# Reading an antibody interface with a mycobacterial oxidoreductase

The target is pyridine nucleotide-disulfide oxidoreductase from Mycobacteriaceae.

Target sequence: MISADDVRGLLRSDEKDAVLVVIEGRAEVIGAGKLASADYRGALEVVSRDDLVRRIGESPSEREVDEQAAQLDTAVSELGG

Starting antibody Fv, numbered sequentially along each chain: VH: DVQLQESGPGLVKPSQSLSLTCSVTGYSRTGIYLWNWIRQFPGNKLEWMGYIGYKGKTSYNPSLKNRVSITRDTSKNQFFLKLNSVTAEDTARYYCTRLDVLFEYWGQGTLVTVSA VL: DIVMTQSQKFMSTSVGDRVSITCKASQNLGNRLAWYQQKPGQSPKLLIYSASYRDTGVPDRFTGSGSGTDFTLTINNMKSEDLADYFCQQDYSDHRTFGAGTKLELK

Predicted structure:
Amino acid sequence: MISADDVRGLLRSDEKDAVLVVIEGRAEVIGAGKLASADYRGALEVVSRDDLVRRIGESPSEREVDEQAAQLDTAVSELGG
Amino acid sequence: DVQLQESGPGLVKPSQSLSLTCSVTGYSRTGIYLWNWIRQFPGNKLEWMGYIGYKGKTSYNPSLKNRVSITRDTSKNQFFLKLNSVTAEDTARYYCTRLDVLFEYWGQGTLVTVSA
Amino acid sequence: DIVMTQSQKFMSTSVGDRVSITCKASQNLGNRLAWYQQKPGQSPKLLIYSASYRDTGVPDRFTGSGSGTDFTLTINNMKSEDLADYFCQQDYSDHRTFGAGTKLELK
Repeated sequence: MISADDVRGLLRSDEKDAVLVVIEGRAEVIGAGKLASADYRGALEVVSRDDLVRRIGESPSEREVDEQAAQLDTAVSELGG
Repeated sequence: DVQLQESGPGLVKPSQSLSLTCSVTGYSRTGIYLWNWIRQFPGNKLEWMGYIGYKGKTSYNPSLKNRVSITRDTSKNQFFLKLNSVTAEDTARYYCTRLDVLFEYWGQGTLVTVSA
Repeated sequence: DIVMTQSQKFMSTSVGDRVSITCKASQNLGNRLAWYQQKPGQSPKLLIYSASYRDTGVPDRFTGSGSGTDFTLTINNMKSEDLADYFCQQDYSDHRTFGAGTKLELK
């Protein structure tokens, strides 16, 4: 569900308050302000860019991105119960 | 910053039920998390008791057999442990924890003594 | 249940030493192994997740290694603040289990 491209998209987003969400079984990067919109009703926030940067920095290596994507994908699956 | 605080009676009589509350304060953005109860016995052994996930699914340590239940009140940012039919062997420090996609938070723990 | 064995209950050490704490699982975990540190009077604190990744803020003198059934936590250049109990924990299954712990003591 969460790919390395999703992680890269979050880190490089032009949105001021970018967040990674899961909606209708897919991952998407949006500005946090859109969480209140009708288009994103039912979306679950996975992680904000700020929190991700706190964990892996602003310019992680490709390996660090791949590893983080796998860990996020696992966490989303397992924490969902 | 997310903070967790356990509360409840520190002394419980054998054969009664132990009931604890975990109160959560501070802001957390993620909607994806698990709430765990973990206890630590005299002698430092740690035992995972169970979790409740953000969708309400529970999972319990089978060694506790059907004695344990975990519930939540999302409107109050609280979740709860109930352990039935306690004995002196249930004397422990009880921790609540929150595991989200990036971070793990622990409460300070609360000591519960089971004594006649 | 997945049994986690820490064969050393106590280890005597000195400041500046390199210390290795081992953990053996009763079945293959892949990399689903975490290490926790607990100082007296405190709750456990996550140090290492997924066998080898340091949690945020953990000094780089802590390293995790191993996979499958045999795992090691290594502390290089041991410091006095590292005197604590150390626990391994598996999350391969929903039923998480912990090792019995290894206590580092000063010689």

All structures and outcomes here come from computation, and none was measured in an experiment.

## The first and second heavy-chain loops

Round 1. What happens with heavy-chain serine in place of Gly31, arginine in place of Leu34 and threonine in place of Leu99?

Prediction: The design ranks better and becomes the current lead. Ser31 keeps glycine's backbone hydrogen bond to target Glu45 and adds further bonding and packing there. Arg34 still lies against target Leu79 and now bonds to the backbone of Glu78, while Thr99 largely withdraws from Leu79. Heavy-chain Asp1 gains a salt bridge to target Arg54. The added polar contacts may explain the shared gain.

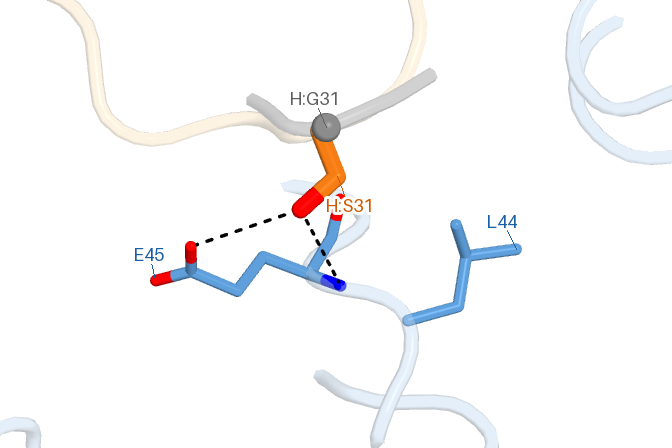
Heavy-chain serine (orange) in place of Gly31 (gray), beside target Leu44 and Glu45 (blue). Here and below, any dashes link polar atoms that lie close in one sampled model; the description keeps to bonds found in a majority of the models.

Round 2. What about heavy-chain leucine in place of Ile32 and phenylalanine in place of Tyr54, with light-chain leucine in place of Tyr53?

Prediction: Computed binding goes up, and these mutations are kept. Leu32 covers the same hydrophobic target patch of Leu44, Val46, Val76 and Leu79, and Phe54 stays against target Leu44 and Gly80. Leu53 trades tyrosine's hydrogen bond and packing with target Glu67 for packing on Gln71, which also gains a hydrogen bond from light-chain Ser50. A better fit is plausible, though no mutation is tested alone.

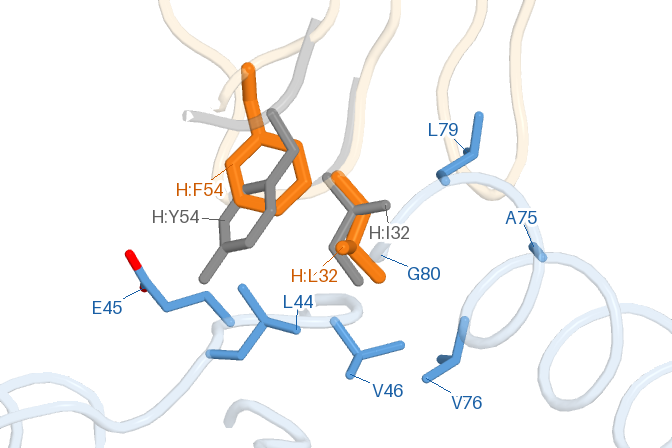
Heavy-chain leucine in place of Ile32 and phenylalanine in place of Tyr54, near target Leu44, Val46 and Leu79.

## Around the third heavy-chain loop

Round 3. How does the heavy chain take isoleucine in place of Leu32, arginine in place of Lys55 and serine in place of Phe103?

Prediction: The variant ranks far worse and is dropped. Ile32 and Arg55 of the heavy chain keep their predecessors' contacts, but little Ser103 loses the ring's packing against target Asp51 and Arg54, probably the main cost. Light-chain Thr56 also loses its hydrogen bond to target Arg55.

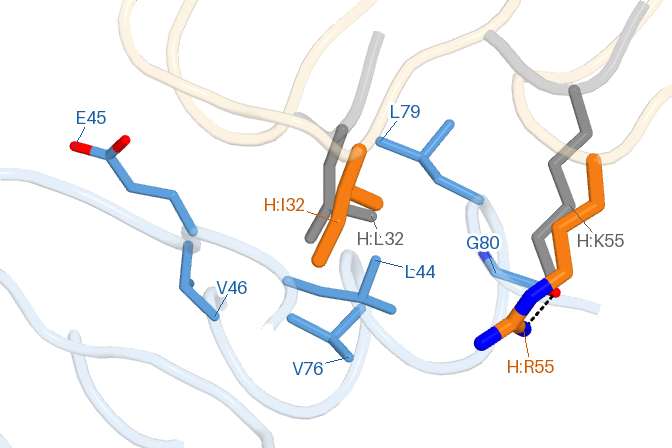
Heavy-chain isoleucine in place of Leu32 and arginine in place of Lys55, near target Val46 and Gly80.

Round 4. What follows from heavy-chain phenylalanine in place of Leu102 and glutamate in place of Phe103, plus light-chain aspartate in place of Leu53?

Prediction: This set is expected to hurt badly, so the current lead stays. Leu102 had rested on target Val47, Asp51 and Arg55, Phe103 on Asp51 and Arg54, and Leu53 on Gln71. The variant cannot be placed reliably, so crowding, or repulsion from target Asp51, is only a guess.

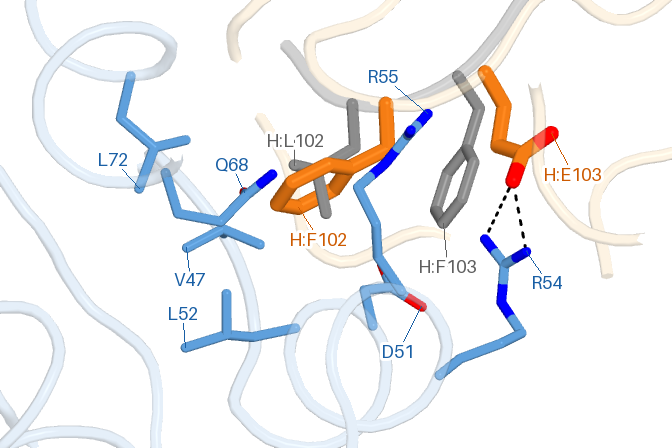
Heavy-chain phenylalanine in place of Leu102 and glutamate in place of Phe103, near target Asp51, Arg54 and Arg55.

Round 5. How about heavy-chain histidine in place of Ser31 and threonine in place of Asp100, with light-chain proline in place of Thr56?

Prediction: Computed binding falls sharply, and the set is discarded. Its geometry is uncertain. Proline lacks the hydroxyl of Thr56, which had bonded to target Arg55, and histidine may be too large for serine's spot beside target Glu45. Asp100 had only grazed target Leu79.

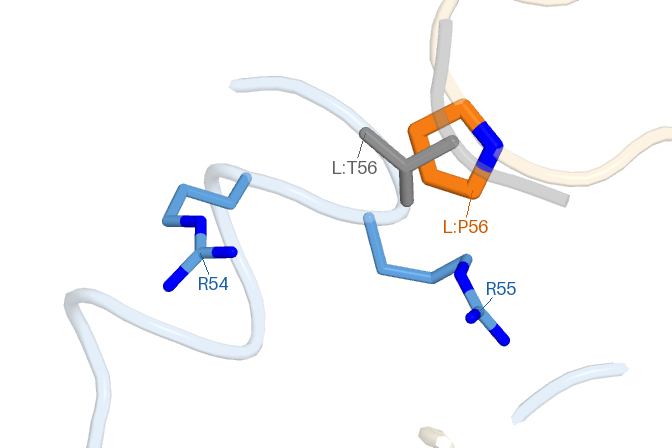
Light-chain proline in place of Thr56, overlaid on the current lead's pose beside target Arg54 and Arg55.

Round 6. What do heavy-chain methionine in place of Arg29, valine in place of Thr30 and alanine in place of Val101 do?

Prediction: They are predicted to be very harmful and are not kept. No dependable structure emerges. Methionine cannot reproduce arginine's salt bridge to target Glu45, and valine lacks the hydroxyl of Thr30, which had bonded to the target backbone at Glu45 and Val46. Alanine probably underfills Val101's site among target Val46, Val47, Leu72 and Ala75.

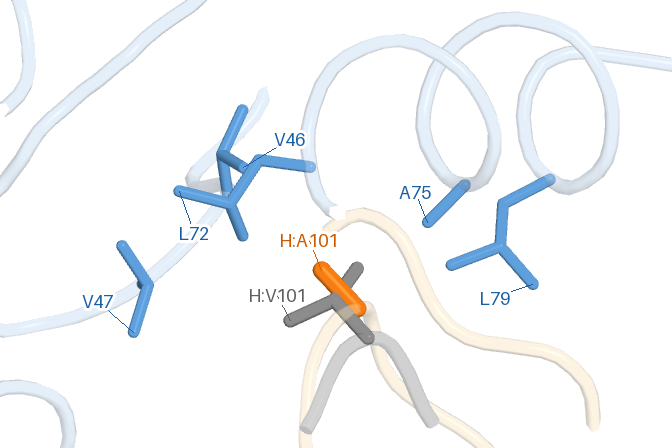
Heavy-chain alanine in place of Val101, near target Val46, Leu72 and Ala75.

## The target's last helix and the neighboring strand

Round 7. Where do heavy-chain glutamate in place of Arg34, serine in place of Phe54 and asparagine in place of Phe103 leave the design?

Prediction: It ranks far below the current lead, which stands. The new contacts are unknown, but glutamate cannot donate arginine's hydrogen bond to the backbone of target Glu78. The smaller polar residues may also forfeit the rings' packing on target Leu44 and Arg54.

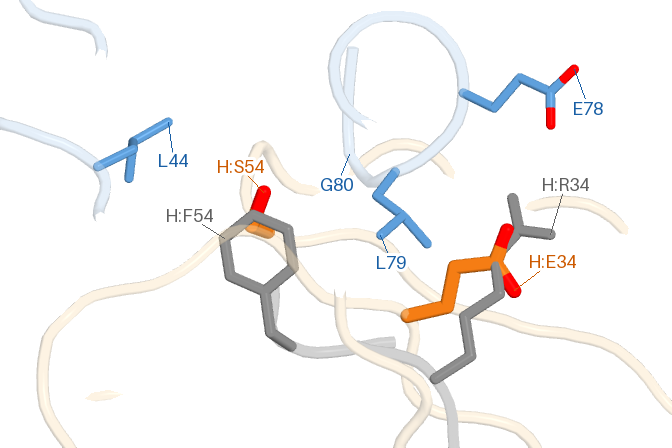
Heavy-chain glutamate in place of Arg34 and serine in place of Phe54, near target Leu44 and Glu78.

Round 8. What comes of heavy-chain phenylalanine in place of Arg34 and threonine in place of Phe54, with light-chain glutamine in place of Tyr49?

Prediction: Computed binding goes down steeply, and nothing carries forward. Phe34 still touches target Leu79 but loses the bond to Glu78, and Thr54 leaves target Leu44 and Gly80. Gln49 hardly reaches target Arg55 and Gln71, giving up tyrosine's packing and its hydrogen bond to Arg55. Each loss could contribute.

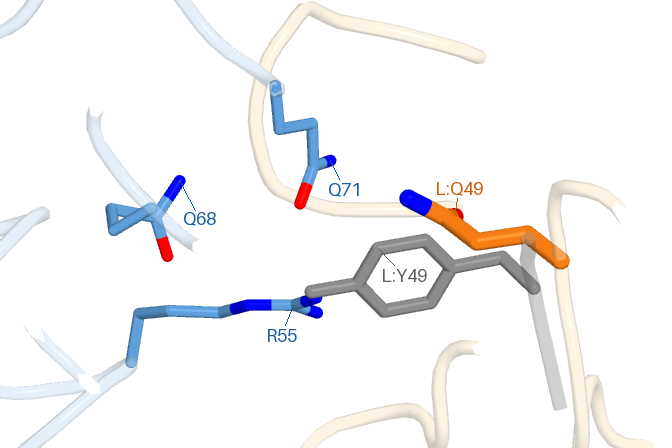
Light-chain glutamine in place of Tyr49, near target Arg55, Gln68 and Gln71.

Round 9. How do heavy-chain isoleucine in place of Leu32 and aspartate in place of Lys57 fare alongside light-chain phenylalanine in place of Leu53?

Prediction: They are expected to hurt and are set aside. Ile32 loses target Val76, Phe53 shifts from target Gln71 to Glu67, and Asp57 gives up a faint touch on target Gly81. Heavy-chain Val101 also leaves target Val47, so thinner hydrophobic packing may be responsible.

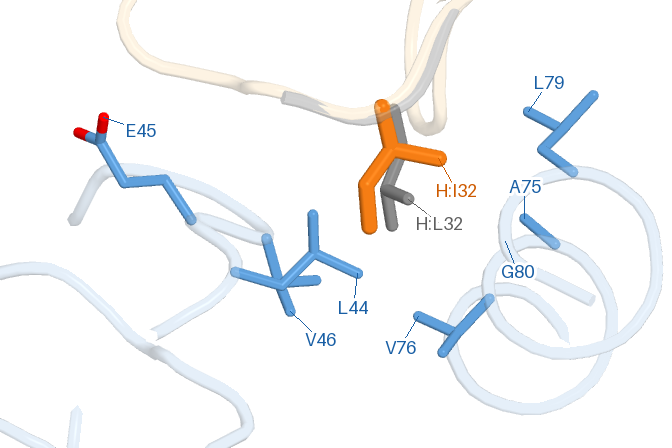
Heavy-chain isoleucine in place of Leu32, near target Leu44, Val46, Val76 and Leu79.

Round 10. What happens with heavy-chain tyrosine in place of Leu32 and phenylalanine in place of Val101, plus light-chain glutamate in place of Thr56?

Prediction: The variant ranks much worse and is rejected. It has no trustworthy placement. Leu32 and Val101 had both pressed on target Val46, where aromatic rings may not fit. Whether glutamate could replace threonine's bond to target Arg55 is unknown.

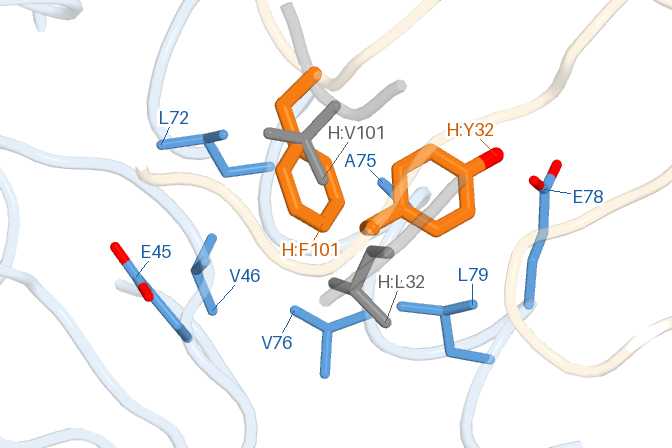
Heavy-chain phenylalanine in place of Val101 and tyrosine in place of Leu32, near target Val46 and Leu79.

Round 11. And heavy-chain tyrosine in place of Trp35, proline in place of Val101 and valine in place of Glu104?

Prediction: Together they are predicted to be helpful, making this the current lead. Pro101 keeps target Val46 and Ala75, exchanging Val47 and Leu72 for Leu79. Heavy-chain Leu102 picks up target Leu72, and light-chain Leu53 adds target Glu67. Proline may steady the loop, although positions 35 and 104, without lasting target contact before or after, could act indirectly.

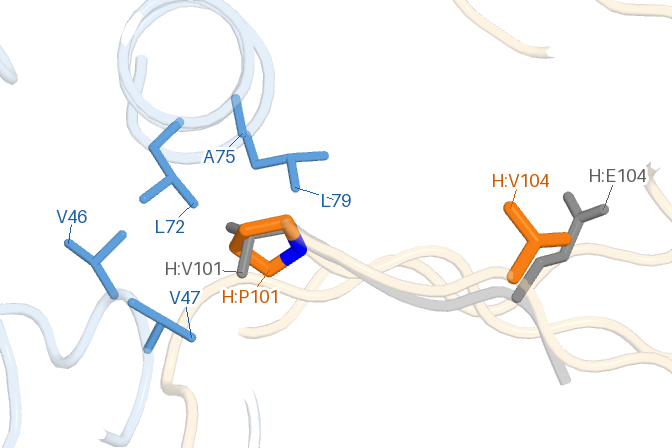
Heavy-chain proline in place of Val101 and valine in place of Glu104, with target Val46, Ala75 and Leu79.

## Polar contacts at target Glu45 and Arg55

Round 12. What is the effect of heavy-chain lysine in place of Arg29 and threonine in place of Ser31, with light-chain phenylalanine in place of Tyr49?

Prediction: Computed binding drops greatly, leaving the current lead unchanged. Lys29 keeps its packing but loses the salt bridge to target Glu45. Thr31 retains its hydrogen bonds but leaves target Leu44. Phe49 packs as tyrosine did, without bonding to target Arg55 and Gln68. Even conservative mutations seem costly when they remove polar links.

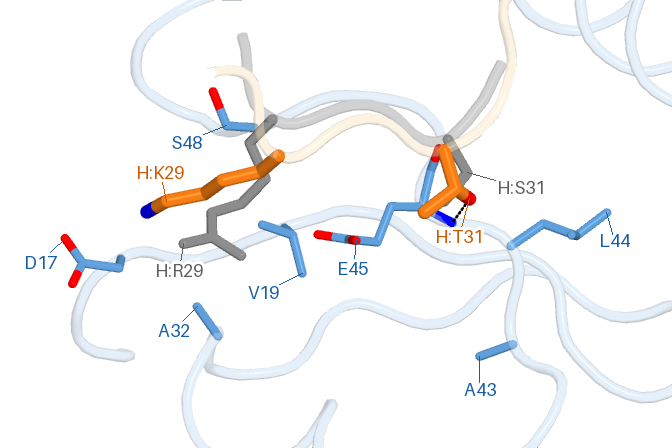
Heavy-chain lysine in place of Arg29 and threonine in place of Ser31, near target Val19, Leu44 and Glu45.

Round 13. What about heavy-chain aspartate in place of Phe54, with light-chain histidine in place of Tyr49 and glutamate in place of Arg96?

Prediction: The set is predicted to be harmless, ranking about level, and is not adopted. His49 keeps the hydrogen bond to target Arg55, though not the contacts with Gln68 and Gln71. Asp54 leaves target Leu44 but bonds to the backbone of Gly81, and Glu96 loses a marginal touch on target Glu78. New backbone bonds near the target's end may offset lost packing on its Val46 and Leu72.

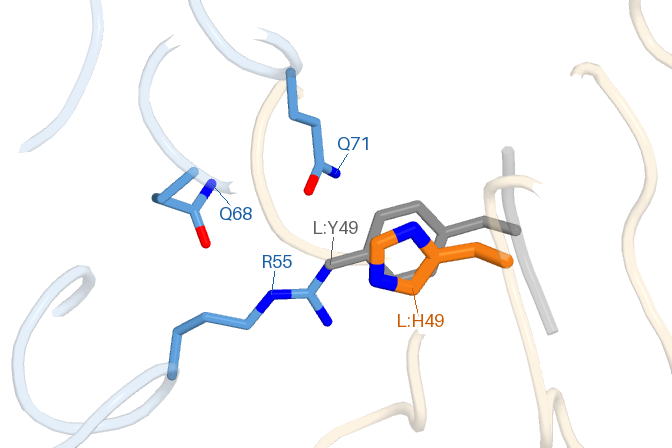
Light-chain histidine in place of Tyr49, near target Arg55, Gln68 and Gln71.

Round 14. How do heavy-chain leucine in place of Phe54 and methionine in place of Tyr105 combine with light-chain methionine in place of Tyr49?

Prediction: The design ranks worse and is dropped. Leu54 loses target Leu44, and Met105 loses a slight touch on target Arg54. Met49 holds only target Gln71, and heavy-chain Leu102 no longer bonds to target Arg55. A looser hold on that arginine is a likely cost.

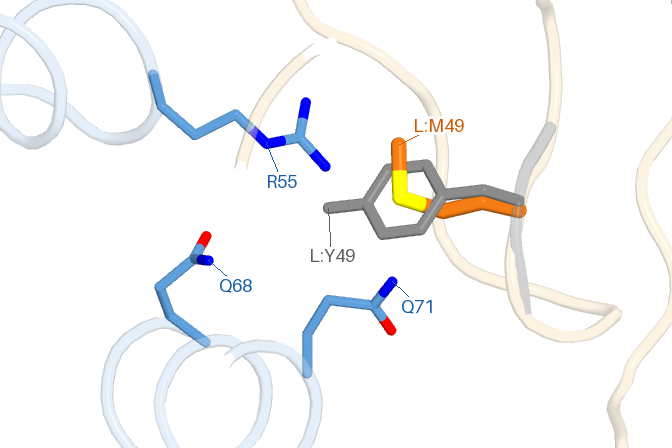
Light-chain methionine in place of Tyr49, near target Arg55, Gln68 and Gln71.

Round 15. What results from heavy-chain asparagine in place of Thr30, tyrosine in place of Phe54 and asparagine in place of Pro101?

Prediction: These mutations are expected to hurt severely and are not kept. The modelled complex is unreliable. Tyr54 was accommodated earlier, so suspicion falls on disturbing Thr30's bonds to the target backbone, or on putting a polar amide against target Val46, Ala75 and Leu79.

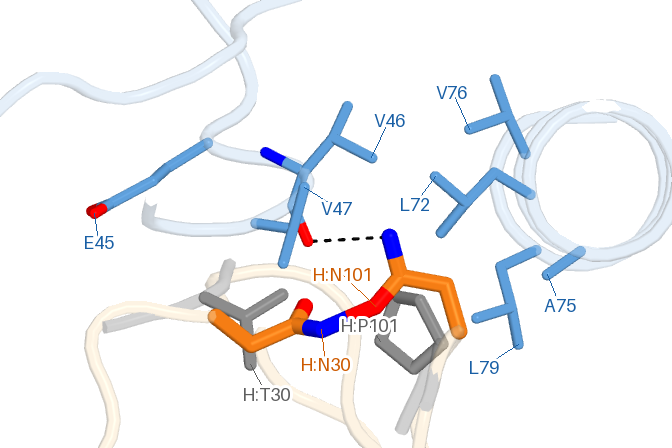
Heavy-chain asparagine in place of both Pro101 and Thr30, near target Glu45, Val46 and Leu79.

## The whole interface

The best design carries the mutations of rounds 1, 2 and 11. It ranks far better than the start, with a confidently predicted interface.

Final sequence: VH: DVQLQESGPGLVKPSQSLSLTCSVTGYSRTSLYRYNWIRQFPGNKLEWMGYIGFKGKTSYNPSLKNRVSITRDTSKNQFFLKLNSVTAEDTARYYCTRTDPLFVYWGQGTLVTVSA VL: DIVMTQSQKFMSTSVGDRVSITCKASQNLGNRLAWYQQKPGQSPKLLIYSASLRDTGVPDRFTGSGSGTDFTLTINNMKSEDLADYFCQQDYSDHRTFGAGTKLELK

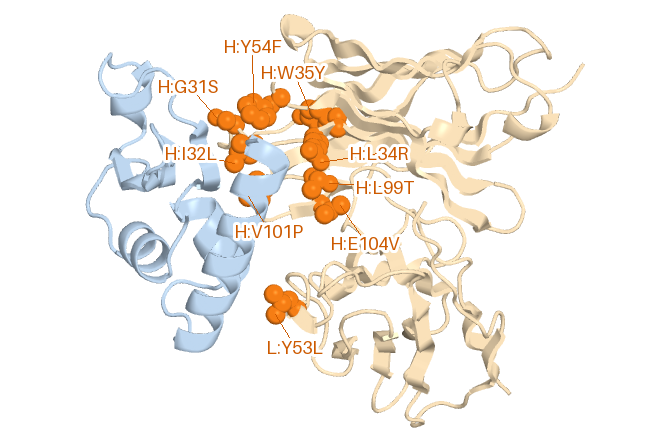
The final complex, with the target pale blue, the binder pale orange and side chains changed from the start as orange spheres.

Because mutations came in groups, preferences at single positions are inferences. The predictions favor compact hydrophobic residues, heavy-chain Leu32 and Pro101, against target Val46 and Leu79, with heavy-chain Leu102 and aromatic Phe103 covering target Asp51, Arg54 and Arg55.

Around this core, they favor well-placed polar groups: heavy-chain Arg29 pairing with target Glu45, small hydroxyl-bearing heavy-chain Thr30 and Ser31 along that strand, and heavy-chain Arg34 reaching the backbone of target Glu78. Light-chain position 49 appears to need a hydrogen-bonding ring, tyrosine or perhaps histidine, facing target Arg55. Heavy-chain position 54 suits phenylalanine, though aspartate is tolerated in one combination.

The predictions argue against bulky rings at heavy-chain positions 32 and 101, polar replacements at heavy-chain positions 101 and 103, and any mutation that sacrifices the polar links to target Glu45 or Arg55.